# Nanobody recognition of a high-potential iron-sulfur protein

The target was a high-potential iron-sulfur protein from Betaproteobacteria, one of a family of small electron carriers.

Target sequence: MQTSRRQFMIVAASLASSAALLSKESQAAEMLSESDPTAQTLGYKENATKVDKAKFPKYQAGEACDNCSLYQGKAGAANGPCPIYAGKLVAAKGWCNAYVKKA

The binder was a 121-residue nanobody, numbered sequentially rather than by an antibody convention.

Starting design: QVQLQESGGGLVQAGGSLRLSCAASGRIDSIFFMGWFRQAPGKEREFVAAIIYIIGELNYADSVKGRFTISRDNAKNTVYLQMNSLKPEDTAVYYCAAVMTDKSGRLELYWGQGTQVTVSS

Here is the predicted structure of the unmutated complex.
């Protein structure tokens, strides 16, 4: 009966894999929540068409993060980093009151 | 109009420090955002650090947290970037950026001309 040697090696490999996964989780970009206090102050919505126009009358149809000068996402991506939110990911079709139209 | 002037760039050995300054001049209205971006050769311009004036927050990219410190002198409309523990991957042109309201209440983004930071190994 030699099962203990095989189980020991499987356990050791599993522990090493768990350590690697923890390291990768610390590097994952965080998605901005609409409930974030800064997001609420700036009226951030993941879908620009749901912006509260009464509170944010500056909003104009067609404005979105993917045509904002501060947005750092790649063309065609569903989301990308924004410096307003410390590099957290914002939805490409979202909007907030920090919107700056691209030149 | 508004002009942003960077200074303080240069060549430094890995582990060293530099302090960048950015002074805003011209017609200065309400500042919404003022801070730093950088662009390494062949890469997209990336966020480094900023002051979000409207909420009083200091924002840092993860890659610089604990090493870089942004500060301001409101009397001079100037922001500073103290860069410590510099690494070769910090080599880039550093751009000052400011977002301010225009006459219509819309935000405008202004850029400096950039200052080179080179970190040798």
């Amino acid at each position: 009966m030699q099962t203990s040697r095989r189980q020991f090696m499987i356990v050791a490999a599993s522990l090493a894999s768990s350590a690697a996964l923890l390291s990768k989780e610390s590097q994952a970009a965080e998605m901005l929540s609409e409930s974030d206090p800064t997001a609420q102050t700036l009226g951030y919505k993941e879908n620009a068409t749901k912006v509260d126009k009464a509170k944010f009358p500056k909003y104009q149809a067609g404005e979105a993060c993917d045509n904002c000068s501060l947005y750092q996402g790649k063309a065609g991506a569903a989301n990308g980093p924004c410096p307003i939110y410390a590099g957290k990911l914002v939805a490409a079709k979202g909007w907030c009151n920090a919107y700056v139209k691209k030149a | 109009q508004v002009q942003l002037q960077e200074s303080g760039g240069g060549l430094v050995q890995a582990g060293g420090s530099l302090r960048l300054s950015c002074a805003a001049s011209g017609r200065i209205d309400s500042i919404f955002f003022m801070g730093w971006f950088r662009q390494a050769p062949g890469k997209e311009r990336e966020f480094v650090a900023a002051i979000i004036y409207i909420i009083g927050e200091l924002n840092y990219a993860d890659s610089v947290k604990g090493r870089f410190t942004i500060s301001r002198d409101n009397a001079k409309n100037t922001v500073y970037l103290q860069m410590n523990s510099l690494k070769p991957e910090d080599t880039a042109v550093y751009y000052c950026a400011a977002v301010m309201t225009d006459k219509s209440g819309r935000l405008e983004l202004y850029w400096g001309q950039g200052t080179q930071v080179t970190v040798s190994s």

The site combined the target's helical Thr38, Thr41 and Leu42 with loop residues including Lys58, Glu63, Ser69, Leu70, Pro83, Ile84, Ala86 and Asn97 to Val100. The starting nanobody met it mostly with nonpolar side chains, drawn from all three binding loops (CDR1 to CDR3) and the framework. Every structure and every verdict on binding here came from prediction, not measurement.

## 1. Phe32His and Ile52Lys

The first variant, with Phe32His in CDR1 and Ile52Lys in CDR2, scored far below the starting design. Phe32 had rested against the target's Leu42 and Ala98, and Ile52 against its Ile84. No reliable complex emerged, plausibly because a polar ring and a charged chain suited these nonpolar partners poorly.

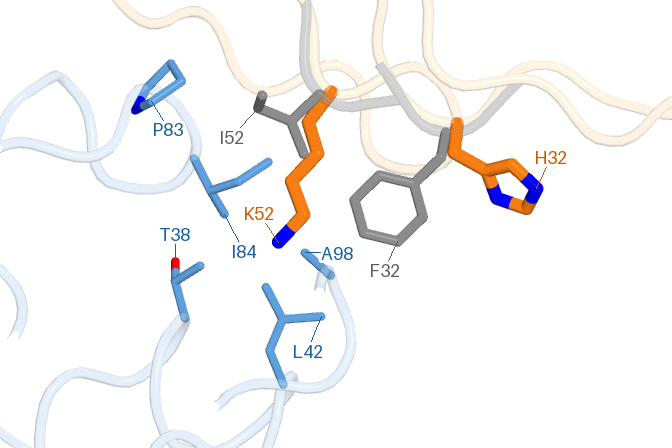
Ile52Lys and Phe32His overlaid on the earlier pose, with old side chains gray, new ones orange, and target residues including Leu42, Ile84 and Ala98 blue. Here and below, any dashes link polar atoms that lie close in one sampled model; only those that persist from model to model count as bonds in the text.

## 2. Ile28Thr and Ile54Val

Ile28Thr in CDR1 with Ile54Val in CDR2 was expected to enhance affinity, and the variant became the running best. Neither position held a steady target contact before or after. The binder's Arg106 gained a hydrogen bond to the backbone of target Lys58, so any benefit was probably indirect.

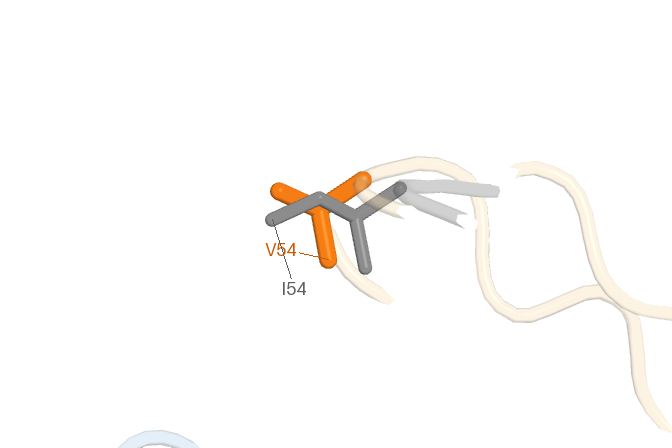
Ile54Val, with no target residue near enough to be drawn.

## 3. Ile55His and Arg106Asp

Combining Ile55His in CDR2 with Arg106Asp in CDR3 was expected to reduce affinity sharply. Ile55 had leaned on target Thr38, whereas histidine only grazed target Tyr99 in a shifted pose. Arg106 had bonded to the target's Lys58 backbone and formed a salt bridge with its Glu63. Aspartate kept neither interaction, as might be anticipated for an acid replacing the partner of another acid.

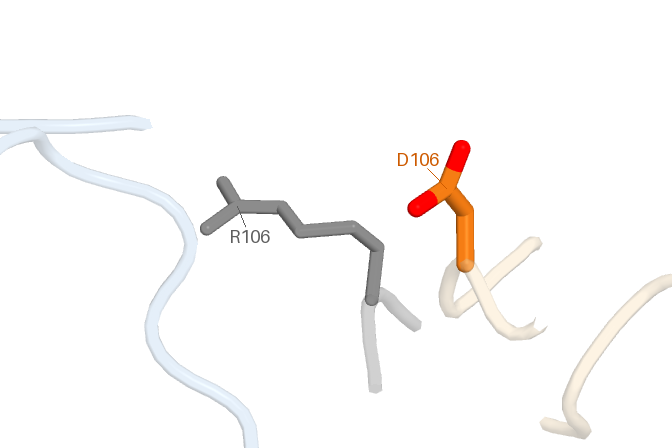
Arg106Asp, with the old binder overlaid on the new pose and no target residue close enough to draw.

## 4. Phe32Pro and Glu108Tyr

With Phe32Pro and the CDR3 replacement Glu108Tyr, the design fell far below the running best. It bound in a different modelled pose, with Pro32 against target Thr41 instead of Leu42 and Ala98. Glu108 had only brushed target Val100, while tyrosine lay against Pro57 and Lys58. These new contacts apparently could not make up for the original arrangement.

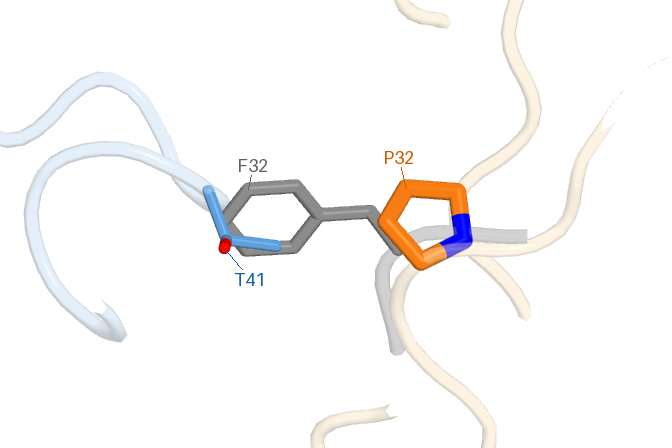
Phe32Pro beside target Thr41, with the old binder overlaid on the new pose.

## 5. Ile55His and Asn59Trp

A variant pairing Ile55His and Asn59Trp, both in CDR2, scored far lower and had no dependable pose. Asn59 had hydrogen-bonded to the backbone of target Pro83 and Ile84 and touched Ala86. Tryptophan may have been too bulky there, though the loss of Ile55 beside target Thr38 could also have been responsible.

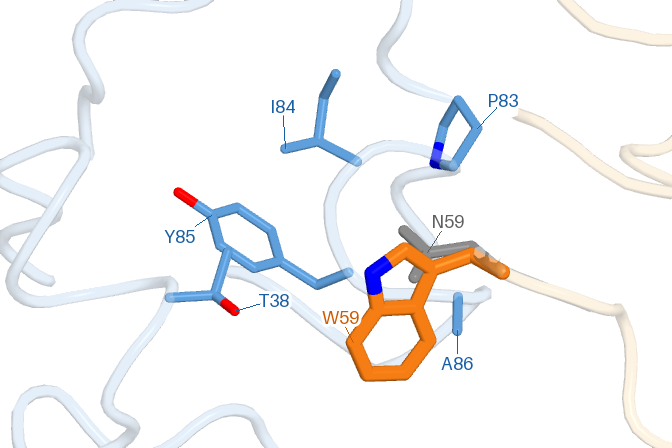
Asn59Trp overlaid on the earlier pose, near target Pro83, Ile84 and Ala86.

## 6. Ile55Gly and Arg106Tyr

Ile55Gly together with Arg106Tyr was expected to reduce affinity greatly. The variant could not be placed with confidence. Glycine offered no side chain to the target's Thr38, and tyrosine no positive charge to its Glu63, so either loss might have mattered.

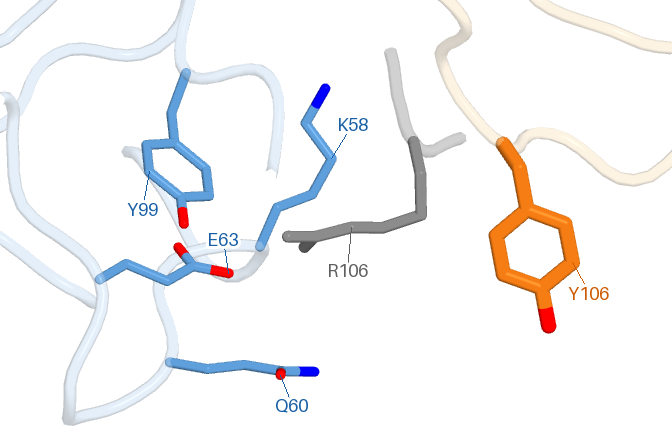
Arg106Tyr overlaid on the earlier pose, among target Lys58, Gln60, Glu63 and Tyr99.

## 7. Leu107Asn and Glu108His

The CDR3 replacements Leu107Asn and Glu108His scored far above the running best and were carried forward. Leu107 had made nonpolar contact with target Ala98 and Val100. Asparagine instead hydrogen-bonded to the backbone of Asn97, Ala98 and Tyr99, and the binder's Phe32 gained contact with target Asn97. His108, like the glutamate before it, only skimmed Val100. An amide matched to exposed backbone was the likelier explanation, although the replacements were not tested separately.

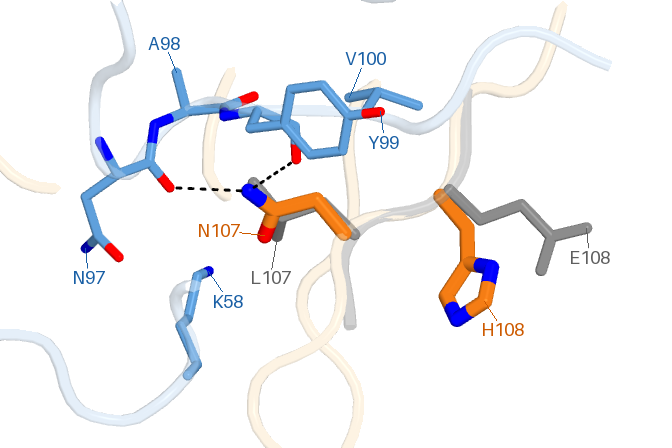
Leu107Asn and Glu108His beside target Lys58 and Asn97 to Val100.

## 8. Phe33Trp and Ser104Gly

Phe33Trp in CDR1 and Ser104Gly in CDR3 were together expected to enhance affinity, giving a new running best. Tryptophan covered target Pro83 and Ile84, as phenylalanine had, while position 104 remained without a steady contact. The binder's Phe47 gained contact with target Ala86, and its Leu109 with Ser69 and Leu70. Meanwhile Ile52 eased away from target Ile84, and Asn59 lost its bond to the Pro83 backbone. The larger ring or the more flexible loop may have reseated the interface.

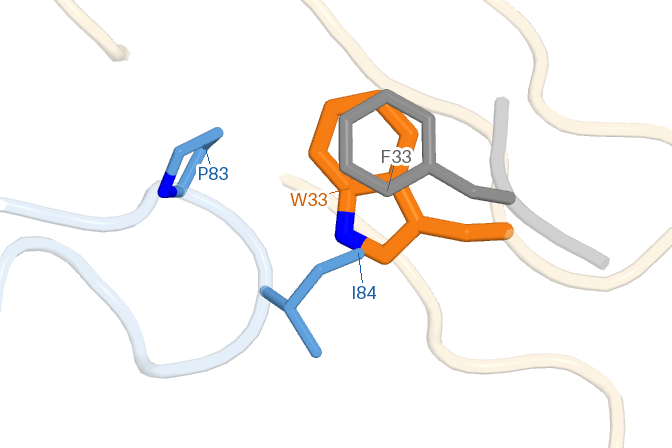
Phe33Trp against target Pro83 and Ile84.

## 9. Phe32Tyr and Ile52Tyr

Introducing Phe32Tyr and Ile52Tyr put the design far below the running best. Tyr32 retained target Leu42 and Ala98 but lost Asn97. Where Ile52 had only brushed the target, Tyr52 pressed against Thr38, Leu42 and Ile84 and bonded to the Ile84 backbone. The contacts did not readily explain so large a fall; crowding or the cost of burying a hydroxyl was possible.

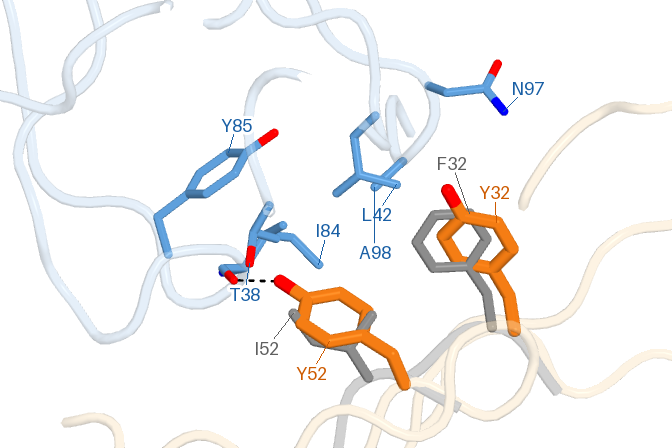
Phe32Tyr and Ile52Tyr near target Thr38, Leu42, Ile84, Asn97 and Ala98.

## 10. Trp33Asp and Val99Ile

A large reduction in affinity was expected from Trp33Asp with the CDR3 replacement Val99Ile. Aspartate gave up the ring's cover of target Pro83 and scarcely reached Ile84, a charged group being a poor match for that nonpolar patch. The binder's Val99 had touched target Leu70 and Val100, but isoleucine kept only Leu70. Both replacements may have contributed.

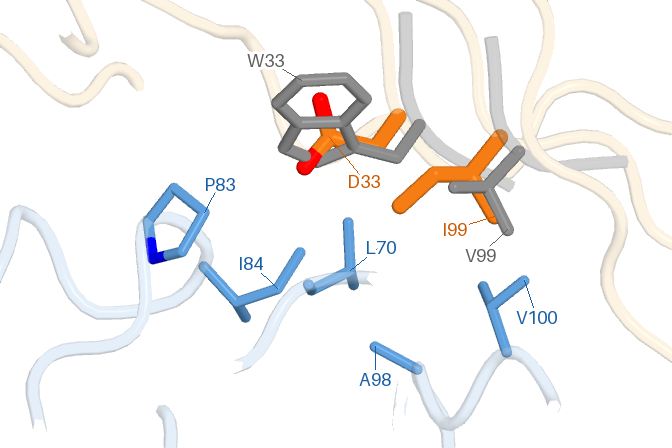
Val99Ile and Trp33Asp with target Leu70, Pro83, Ile84 and Val100.

## 11. Glu57Asn and Val99Trp

Glu57Asn in CDR2, combined with Val99Trp, scored far below the running best. No convincing complex was predicted. Glu57 had touched and hydrogen-bonded to target Thr38, which the shorter asparagine might not have reached. Tryptophan was probably too large for valine's place between target Leu70 and Val100.

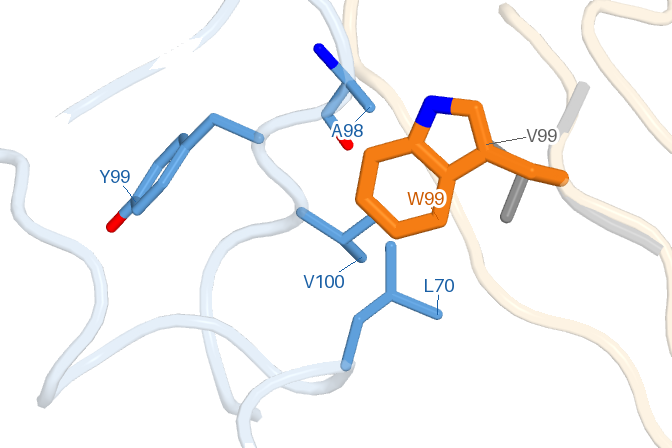
Val99Trp overlaid on the earlier pose, beside target Leu70, Ala98, Tyr99 and Val100.

## 12. Ile31Leu and Glu57Gln

Ile31Leu in CDR1 and Glu57Gln left the expected affinity about unchanged and were not retained. Position 31 had no steady target contact in either form. Glutamine preserved both the packing and the hydrogen bond at target Thr38, suggesting that glutamate's charge was dispensable.

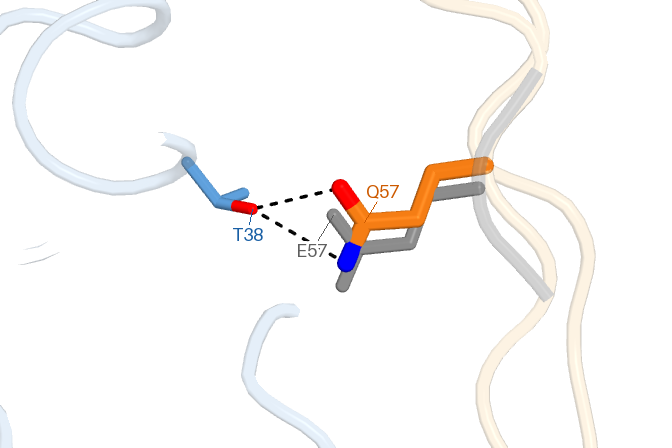
Glu57Gln next to target Thr38.

## 13. Val99Ala and Leu109Phe

The variant carrying Val99Ala and Leu109Phe, both in CDR3, scored much lower. Alanine lost target Leu70 and Val100 and merely grazed Ile84, while Phe109 kept Leu70 but lost Ser69. The binder's Trp33 and Phe47 also parted from target Pro83. Shrinking one side chain while enlarging another seemed to disturb packing well beyond either.

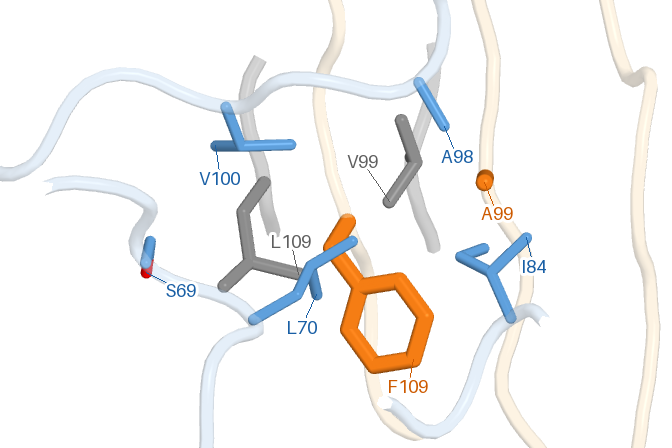
Leu109Phe and Val99Ala with target Ser69, Leu70, Ile84 and Val100.

## 14. Arg106Lys and Asn107Phe

Arg106Lys with Asn107Phe was expected to reduce affinity substantially. Despite its positive charge, lysine kept neither of arginine's links to target Lys58 and Glu63. Phe107 lay against target Lys58, Asn97 and Ala98, but its ring could not reproduce asparagine's hydrogen bonds to the backbone. Nonpolar contact appeared a poor substitute for these directional interactions.

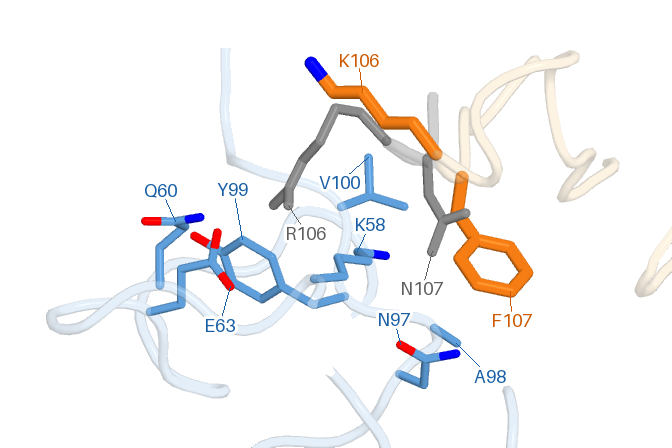
Asn107Phe and Arg106Lys near target Lys58, Glu63 and Asn97 to Val100.

## 15. Val54Ile and Gly105Asp

Val54Ile and the CDR3 replacement Gly105Asp scored about level with the running best, which stayed in place. Either residue at position 54 only brushed target Leu42. Asp105 kept glycine's backbone hydrogen bond to target Lys58 and added packing and a salt bridge with it. That brought no evident benefit, perhaps because surface ion pairs must compete with water.

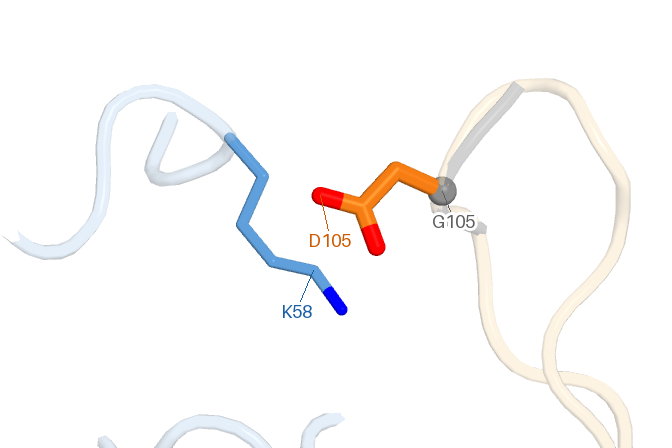
Gly105Asp beside target Lys58, with the old binder overlaid on the new pose.

## 16. Ile55Ser and Glu57Gln

Together, Ile55Ser and Glu57Gln scored below the running best. Serine lost isoleucine's contact with target Thr38, while glutamine again preserved glutamate's interactions there. Since Glu57Gln had been tolerated in variant 12, the small, polar serine was the likelier cause.

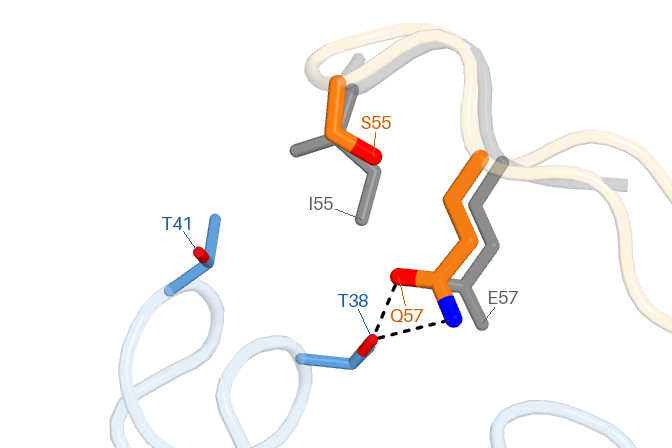
Glu57Gln and Ile55Ser near target Thr38 and Thr41.

## 17. Ile52Ser and Val99Phe

Affinity was expected to drop steeply with Ile52Ser and Val99Phe. The prediction settled on no trustworthy pose. Ile52 had been only lightly in touch with target Thr38 and Ile84, so suspicion fell more on fitting a phenyl ring into valine's space by target Leu70 and Val100.

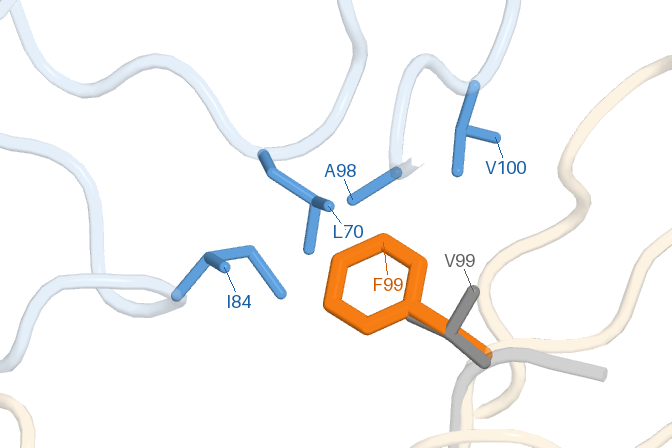
Val99Phe overlaid on the earlier pose, among target Leu70, Ile84, Ala98 and Val100.

## 18. Val54Thr and Glu57Leu

Val54Thr with Glu57Leu made little difference to the expected affinity, and neither was kept. Threonine lost valine's faint contact with target Leu42. Leucine still rested against target Thr38 without a hydrogen bond, suggesting that packing there could suffice.

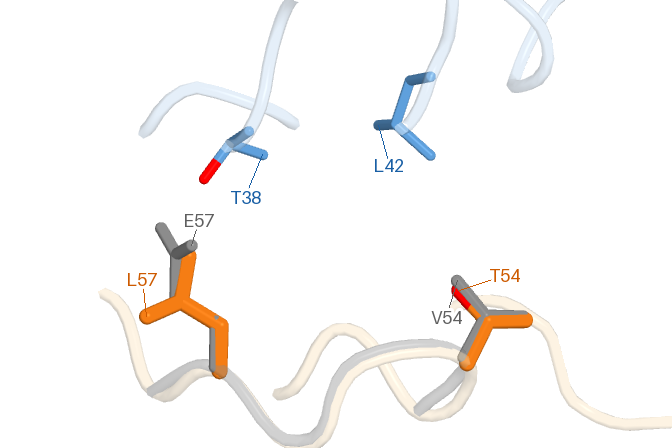
Glu57Leu and Val54Thr near target Thr38 and Leu42.

## What the predictions favored

The best design overall was variant 8, carrying Ile28Thr, Phe33Trp, Ile54Val, Ser104Gly, Leu107Asn and Glu108His. It scored far above the start, with a confidently predicted interface.

Final design: QVQLQESGGGLVQAGGSLRLSCAASGRTDSIFWMGWFRQAPGKEREFVAAIIYVIGELNYADSVKGRFTISRDNAKNTVYLQMNSLKPEDTAVYYCAAVMTDKGGRNHLYWGQGTQVTVSS

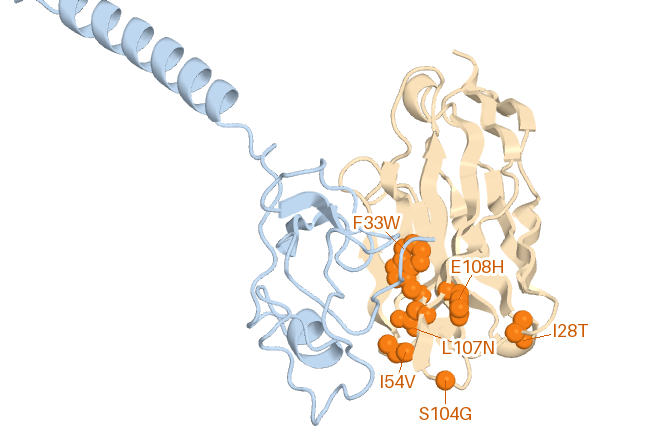
The final complex, with the target pale blue, the binder pale orange and side chains differing from the start as orange spheres.

Because replacements came in pairs, preferences at single positions remained inferences. The predictions favored aromatic rings over the target's nonpolar patches: the binder's Phe32 against Leu42, Asn97 and Ala98, and its Trp33, supported by framework Phe37 and Phe47, around Pro83 and Ile84. Compact aliphatic side chains suited the neighboring surfaces, with binder Ile55 at target Thr38, binder Val99 between target Leu70 and Val100, and binder Leu109 by target Ser69 and Leu70.

In CDR3, the predictions also favored precise polar groups: Asn107 for the target backbone from Asn97 to Tyr99, and Arg106 for the target's Lys58 backbone and Glu63. Binder position 57 accepted glutamate, glutamine or leucine against target Thr38, and position 54 was also permissive.

The changes to avoid, on these predictions, were a charge in place of nonpolar packing, a larger or smaller side chain at binder position 99, and the loss of Phe32, Ile52, Ile55, Arg106 or Asn107. Every variant that made one of these changes scored below its running best, even when it gained new contacts.